# Editing a nanobody against a CD3324 family protein

The target is a CD3324 family protein from an uncultured Acetatifactor species, possibly just one domain of it: MSYINADIVLPKELIKEIQKYVNGVNLYIPKVPEAKRACSSYRLELSRRNREIYQLSLQGEKVSELAATYFLSEKSIYRILGEMKRR

The starting nanobody, numbered sequentially along its chain: QVQLVESGGGLVQAGGSLRLSCAASGRTSSILRVGWFRQAPGKERDIVAAITWSFDITYYADSVKGRFTISRDNAKNTVYLQMNSLKPEDTAVYYCNANVKNFGSGSISKSWGQGTQVTVSS

Here is the predicted structure of the unmutated complex.
Amino acid sequence: MSYINADIVLPKELIKEIQKYVNGVNLYIPKVPEAKRACSSYRLELSRRNREIYQLSLQGEKVSELAATYFLSEKSIYRILGEMKRR
Amino acid sequence: QVQLVESGGGLVQAGGSLRLSCAASGRTSSILRVGWFRQAPGKERDIVAAITWSFDITYYADSVKGRFTISRDNAKNTVYLQMNSLKPEDTAVYYCNANVKNFGSGSISKSWGQGTQVTVSS
Repeated sequence: MSYINADIVLPKELIKEIQKYVNGVNLYIPKVPEAKRACSSYRLELSRRNREIYQLSLQGEKVSELAATYFLSEKSIYRILGEMKRR
Repeated sequence: QVQLVESGGGLVQAGGSLRLSCAASGRTSSILRVGWFRQAPGKERDIVAAITWSFDITYYADSVKGRFTISRDNAKNTVYLQMNSLKPEDTAVYYCNANVKNFGSGSISKSWGQGTQVTVSS
């Protein structure tokens, strides 16, 4: 098993936080699991939905109609539109 | 235009299961989402579940979460509602509805099916 010196790859601040729990040891960092890939795919689907909502808003659809169409609150639609506008 | 045809309703004992189907035809590429609604006698039409047409994002009313599952078969342009652990209060006419994007002016139109009766006996 190869190891990498933490000083080379991690910020000092993160090393300090890790040192509150372990110090002077080799630490295994697990690979990203398959379940996280599936979760990332769902986040992509949500991002595509939000882009569709934003494009409909630019074309003149009212927040109330968007909320009814996607079964979201108007508050959620406003939040989505604000987030998409900043991107 | 989009046409919707529901099927799969019927009479079932409490605790039983039914699967409703909603077959879409016409300008199906313009569909934004499909929803199942229900209307019990003397009551207003209420949302049950919905699914986006181009994504797999779903919505469920609280009263049906964990019992009903909405799904879509894109090859058949069909949306399904699998209804399990049915209760007498699920008795209603179930309607399929689509929100459809009209090109140009940014209007969303709605298309409704004819409805299918679901009756759950105690």

Every structure and binding effect here is computed, and none is measured.

## 1. L32F and I57V

The starting design is our first template. Its Leu32 (CDR1) rests against the target's Glu52, Leu56 and Thr69, and its Ile57 (CDR2) against Glu45, Leu46 and Arg49. Here's the deal with the L32F/I57V variant: it is predicted to bind worse. No reliable pose emerges, and either edit could be responsible.

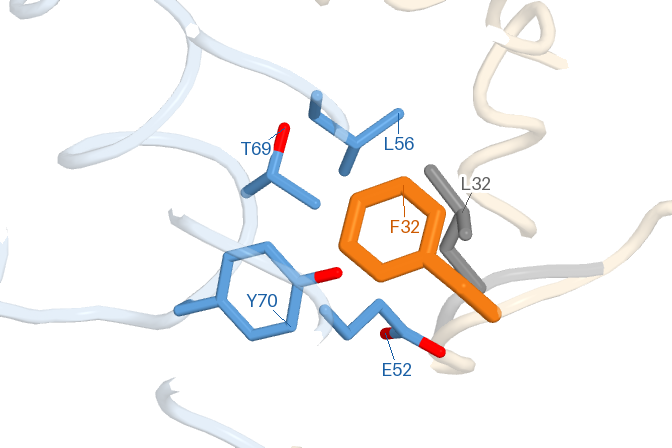
L32F beside the target's Glu52, Leu56 and Thr69, with the old side chain gray, the new one orange and target residues blue. These views use one predicted model apiece and draw its polar contacts as dashes; the text counts only contacts that most of the models share.

## 2. F55Y and G106Y

Phe55 (CDR2) lies along the target's Glu45, Arg48, Arg49 and Glu52, while Gly106 (CDR3) grazes Gln59 and Glu61. With tyrosine at both positions, predicted binding worsens. The pose is too uncertain to implicate either tyrosine.

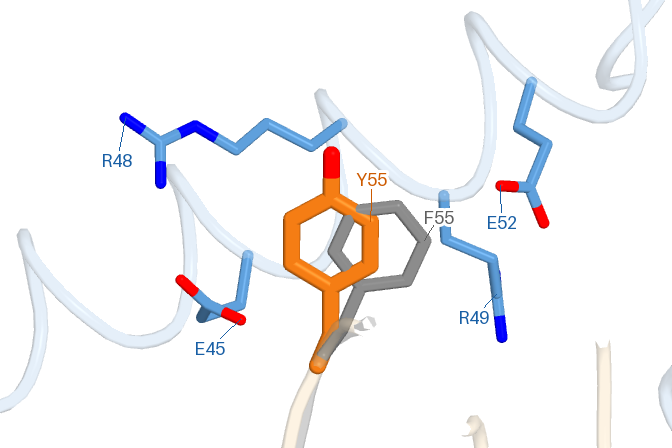
F55Y near the target's Glu45, Arg48, Arg49 and Glu52.

## 3. R33L

Arg33 (CDR1) touches the target's Thr69 and Phe71 and hydrogen-bonds to the Thr69 backbone. R33L gives a looser predicted binder than the template. There is no dependable pose, but leucine's side chain cannot hydrogen-bond, which may matter here.

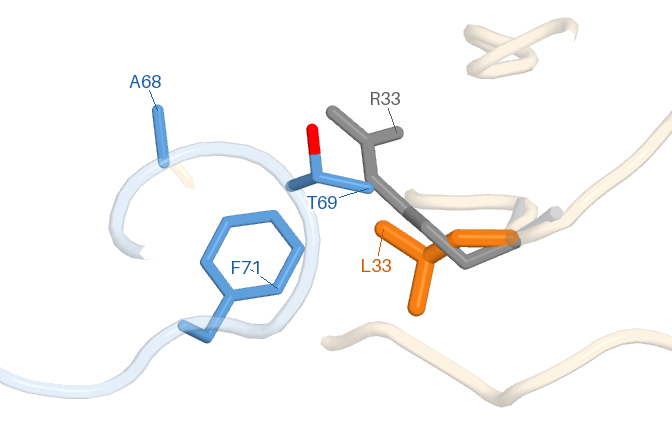
R33L beside the target's Thr69 and Phe71.

## 4. L32V

This edit shortens Leu32, which contacts the target's Glu52, Leu56 and Thr69. With L32V, predicted affinity decreases. The binder cannot be placed with confidence; valine may be too short to span that patch.

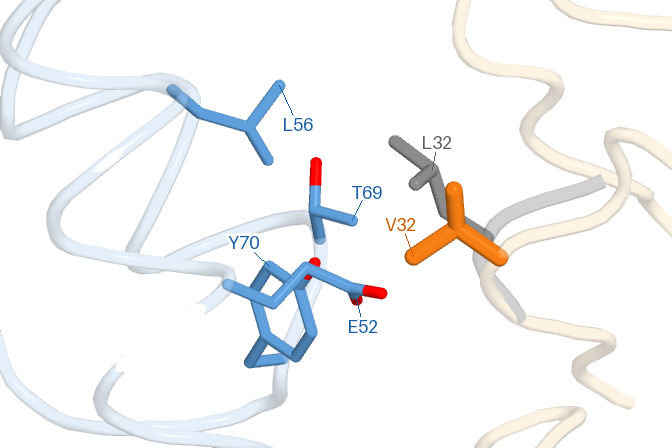
L32V near the target's Glu52, Leu56 and Thr69.

## 5. I57F

Ile57 sits against Glu45, Leu46 and Arg49 on a target helix. The I57F variant is predicted to bind better, and becomes the template.

Phe57 keeps those neighbors and also reaches the target's Tyr42, so the ring probably covers more of the helix's greasy surface. That seems to outweigh losses elsewhere: Arg33's hydrogen bond, Thr52's contact with the target's Tyr70, and Asn99's packing against its Thr69.

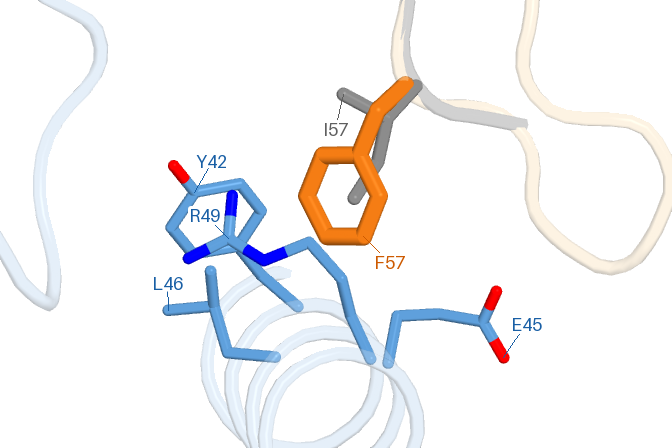
I57F among the target's Tyr42, Glu45, Leu46 and Arg49.

## 6. R33S and F57W

Arg33 now only leans on the target's Thr69 and Phe71, and Phe57 covers Tyr42, Glu45, Leu46 and Arg49. With R33S and F57W together, predicted binding improves, and both are carried forward.

Ser33 restores the hydrogen bond to the target's Thr69 backbone, while Trp57 trades Tyr42 and Leu46 for Tyr70. The binder's Phe37 and Thr52 pick up the target's Phe71 and Tyr70, respectively, though Asn99 and Ile108 lose hydrogen bonds. This design alone cannot divide the credit.

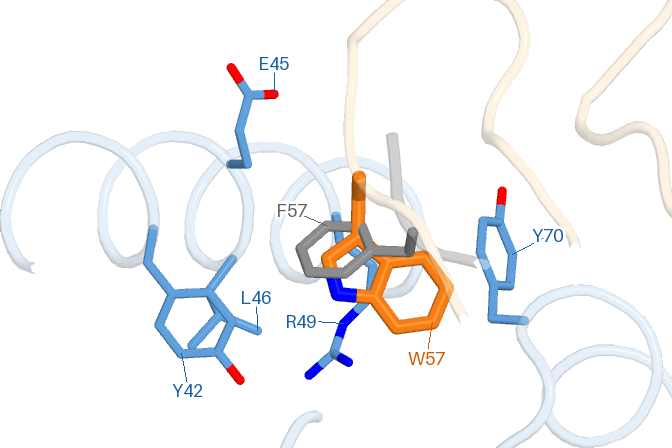
F57W amid the target's Tyr42, Glu45, Leu46, Arg49 and Tyr70.

## 7. N99Y

Asn99 (CDR3) nestles against the target's Thr69. N99Y yields a much looser predicted binder than the template. No convincing pose remains, perhaps because the ring needs more room than asparagine does.

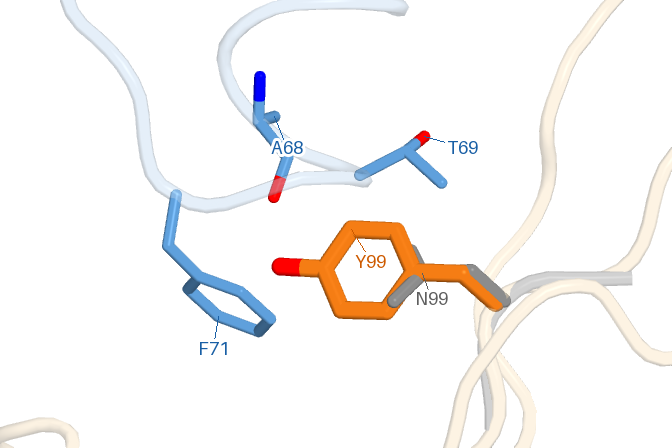
N99Y near the target's Thr69 and Phe71.

## 8. F55L and G106M

Phe55 contacts the target's Arg48, Arg49 and Glu52, and Gly106 makes a backbone hydrogen bond to Glu61. With F55L and G106M, affinity is expected to drop sharply. The pose is unresolved. Losing a flat ring beside arginines could hurt, as could losing glycine's flexibility.

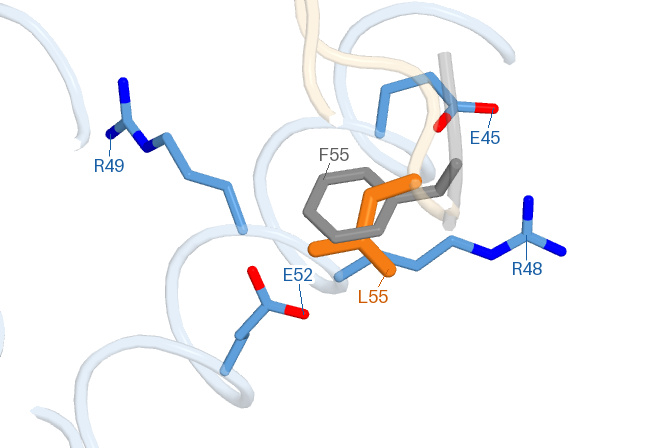
F55L beside the target's Arg48, Arg49 and Glu52.

## 9. I108N

Ile108 (CDR3) presses against the target's Glu61. The I108N variant is predicted to bind far worse, with no trustworthy pose. Glutamate has a nonpolar stem, which isoleucine probably covers better than polar asparagine can.

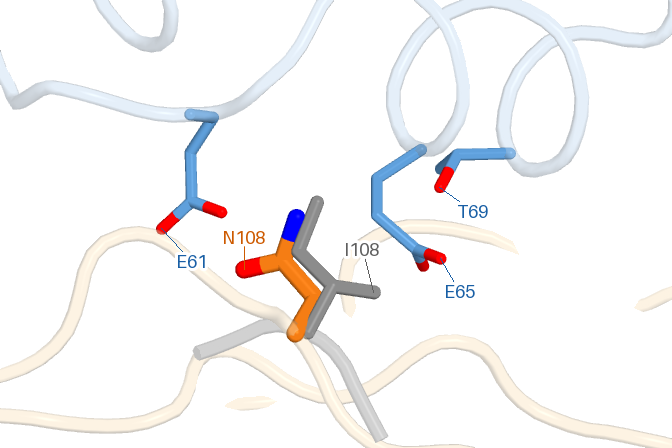
I108N near the target's Glu61, Glu65 and Thr69.

## 10. K101Y

Lys101 (CDR3) touches the target's Leu56 and forms a salt bridge with Glu61. Under K101Y, modelled binding worsens greatly. The complex is too uncertain to inspect, but tyrosine gives up both the positive charge and the slim, flexible chain.

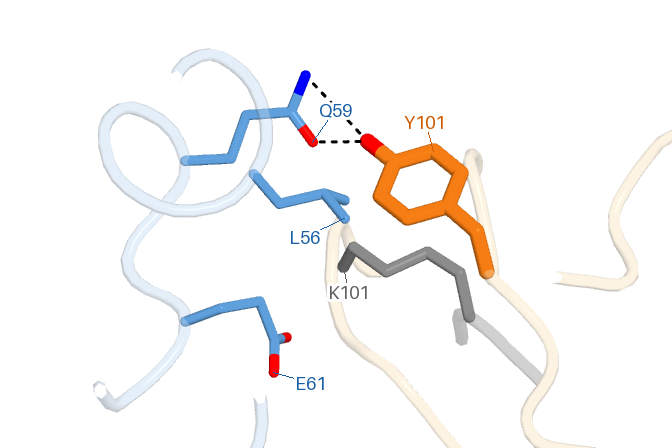
K101Y beside the target's Leu56, Gln59 and Glu61.

## 11. T52R and F55L

In CDR2, Thr52 meets the target's Tyr70, and Phe55 meets Arg48, Arg49 and Glu52. T52R with F55L makes a far looser predicted binder, without a settled pose. F55L has now appeared in two heavy losses, which casts suspicion on it without isolating it.

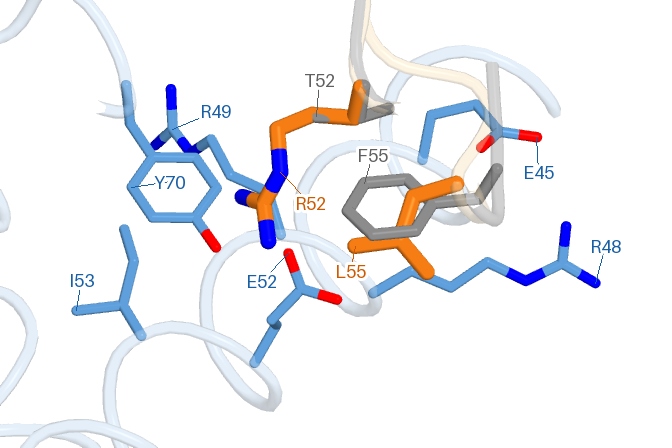
T52R and F55L near the target's Arg48, Arg49, Glu52 and Tyr70.

## 12. A50L and D56Y

Ala50 (CDR2) abuts the target's Phe71. Asp56 makes a backbone hydrogen bond to the target's Glu45, despite their like charges. With A50L and D56Y, expected affinity falls steeply. No clear pose results; either larger side chain might crowd the interface.

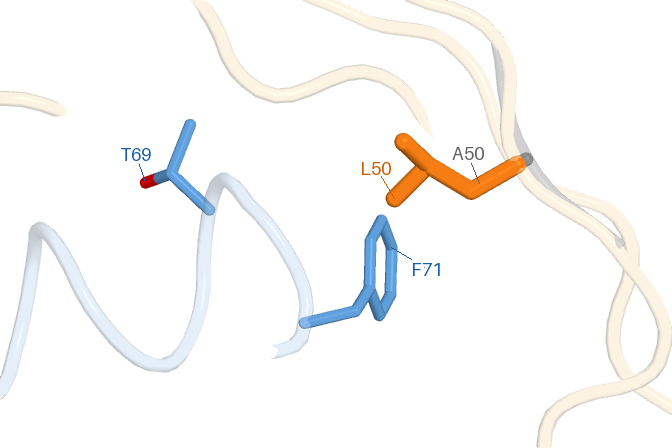
A50L next to the target's Thr69 and Phe71.

## 13. S105V

Ser105 (CDR3) rests on the target's Gly60 and hydrogen-bonds to its backbone. The S105V variant is predicted to bind worse. Val105 only brushes the target's Gln59 and Gly60, and the binder's Ser107 loses its hydrogen bond to Glu61. The hydroxyl probably helped hold these loops together.

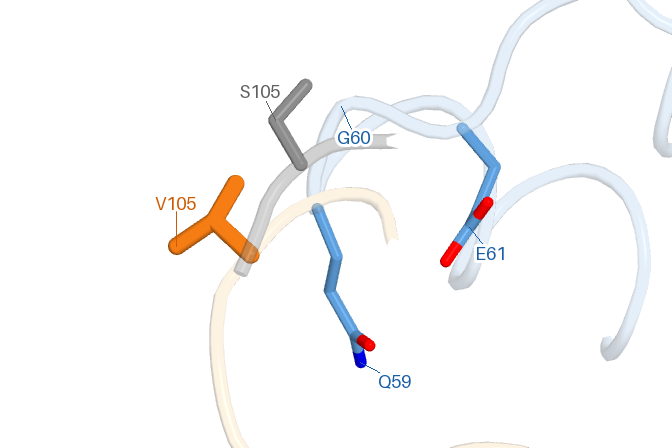
S105V by the target's Gln59, Gly60 and Glu61.

## 14. W57F

Trp57 contacts the target's Glu45, Arg49 and Tyr70. With W57F, predicted binding improves, and this becomes the template.

Phe57 recovers the target's Tyr42 and Leu46, suggesting that the smaller ring fits the helix better. The target's Phe71 exchanges the binder's Phe37 and Ile47 for Ser33 and Thr52. Since this template differs from design 5 only by R33S, the gain in design 6 appears to belong to serine.

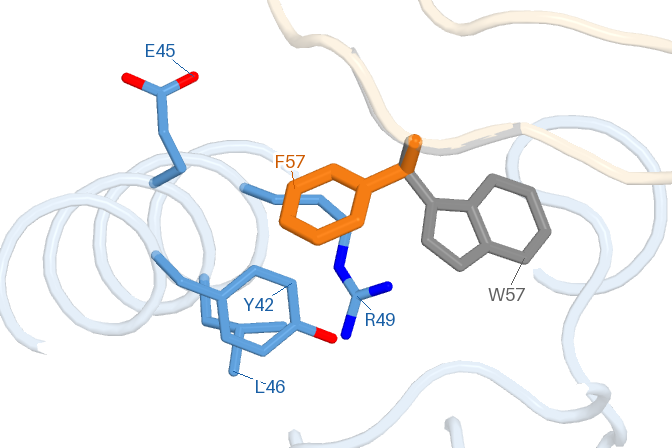
W57F among the target's Tyr42, Glu45, Leu46 and Arg49.

## 15. Y59W and S107G

Tyr59 (CDR2) lies against the target's Phe71, and Ser107 (CDR3) skims Glu61. Y59W with S107G gives a predicted binder about as tight as the template, which stays. Trp59 still meets Phe71, and Gly107 gains a backbone hydrogen bond to Glu61 as Ile108 loses one, apparently an even trade.

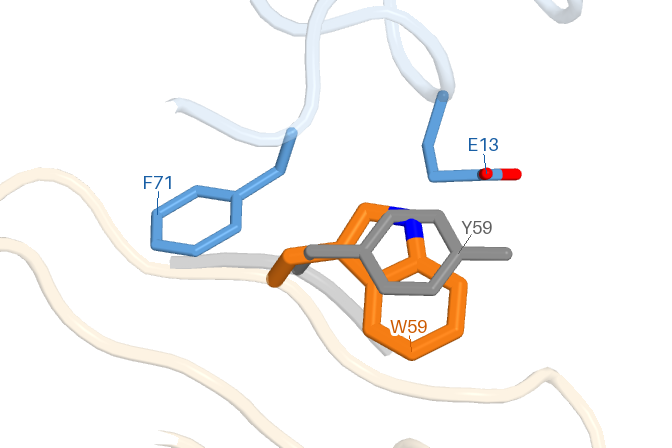
Y59W with the target's Glu13 and Phe71.

## 16. G106R

Gly106 makes only glancing contact with the target's Gln59, Gly60 and Glu61. With G106R, affinity is expected to stay put, so the template is unchanged. The binder's Lys101 gains a hydrogen bond to Gln59, but Arg106 remains peripheral and forms no salt bridge, which probably explains the flat result.

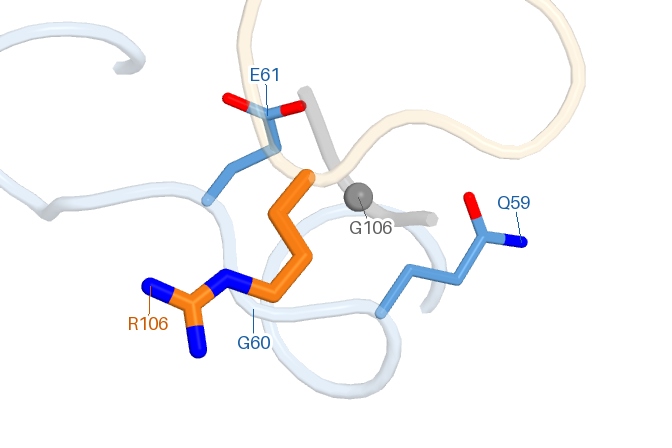
G106R near the target's Gln59, Gly60 and Glu61.

## 17. G106S

The same Gly106, at the fringe of the target's Gln59 to Glu61 stretch, becomes serine. This variant is predicted to bind about the same and is not kept. Ser106 scarcely reaches the target's Glu61, so its hydroxyl seems to add little.

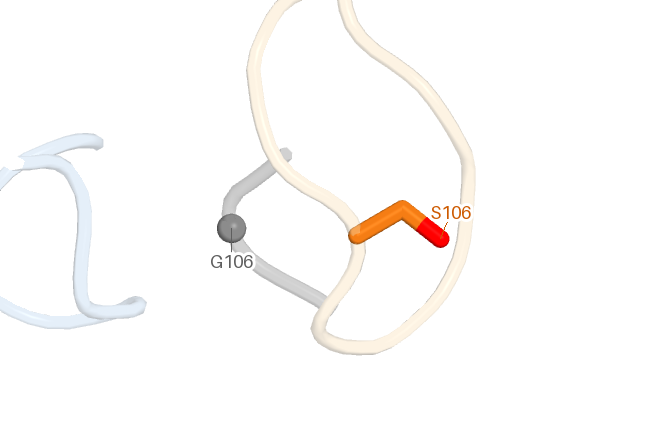
G106S, with no target residue close enough to be drawn.

## 18. A50F

Ala50 sets its methyl group against the target's Phe71. With A50F, computed binding worsens drastically, and no credible pose is found. A spot that suits a methyl probably has no room for a ring, a reading also consistent with the A50L pair.

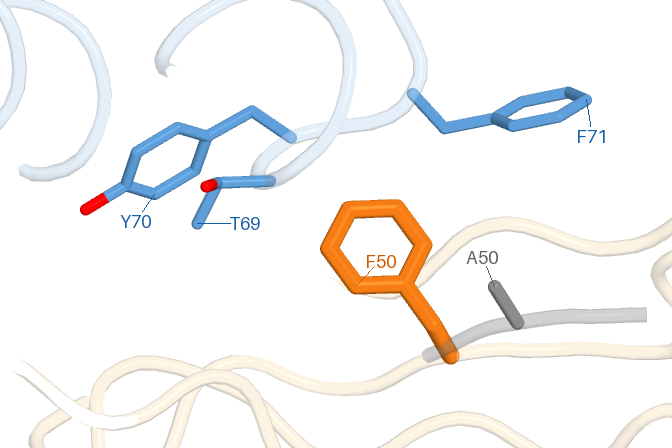
A50F beside the target's Thr69, Tyr70 and Phe71.

## 19. D56M and G106S

Asp56 now only grazes the target's Glu45, as Gly106 does Gln59, Gly60 and Glu61. D56M with G106S is predicted to bind about as tightly as the template, so neither is adopted. Met56 lies against Glu45 and makes a backbone hydrogen bond to it, and Ser106 touches Gly60. These contacts don't explain why nothing is gained.

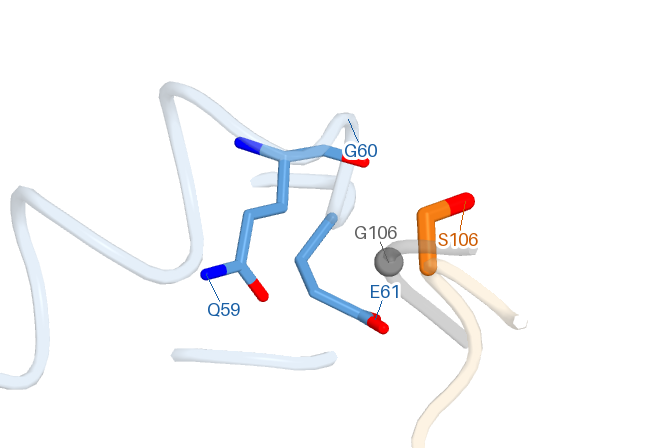
G106S alongside the target's Gln59, Gly60 and Glu61.

## The final design

The best is design 14, carrying R33S and I57F. It is predicted to bind far better than the start, with moderate confidence in its interface.

Final sequence: QVQLVESGGGLVQAGGSLRLSCAASGRTSSILSVGWFRQAPGKERDIVAAITWSFDFTYYADSVKGRFTISRDNAKNTVYLQMNSLKPEDTAVYYCNANVKNFGSGSISKSWGQGTQVTVSS

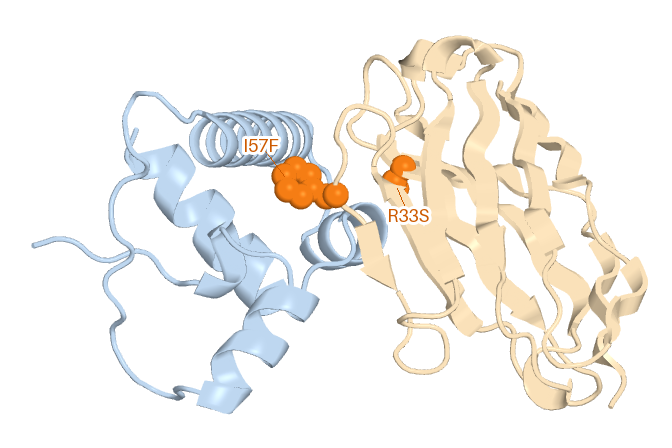
The final complex, with the target pale blue, the binder pale orange and the side chains changed from the start as orange spheres.

## What this target wants

On the target helix bearing Tyr42, Leu46 and Arg49, the predictions favor an aromatic ring at binder position 57, with phenylalanine ahead of tryptophan and isoleucine. Keeping Phe55 against Arg48, Arg49 and Glu52 also looks prudent, although it was never edited alone.

Around the target's Thr69, Tyr70 and Phe71, they favor compact binder residues: Ser33 to hydrogen-bond with the backbone, plus Ala50, Thr52 and Asn99. The binder's Leu32 and Lys101 cover the target's Leu56, Tyr59 flanks its Phe71, and nonpolar Ile108 suits its Glu61 and Thr69. Binder position 106 accepts glycine, serine or arginine about equally.

The predictions argue against large rings at binder positions 50, 99 and 101, valine at 32 or 105, leucine at 33 and asparagine at 108.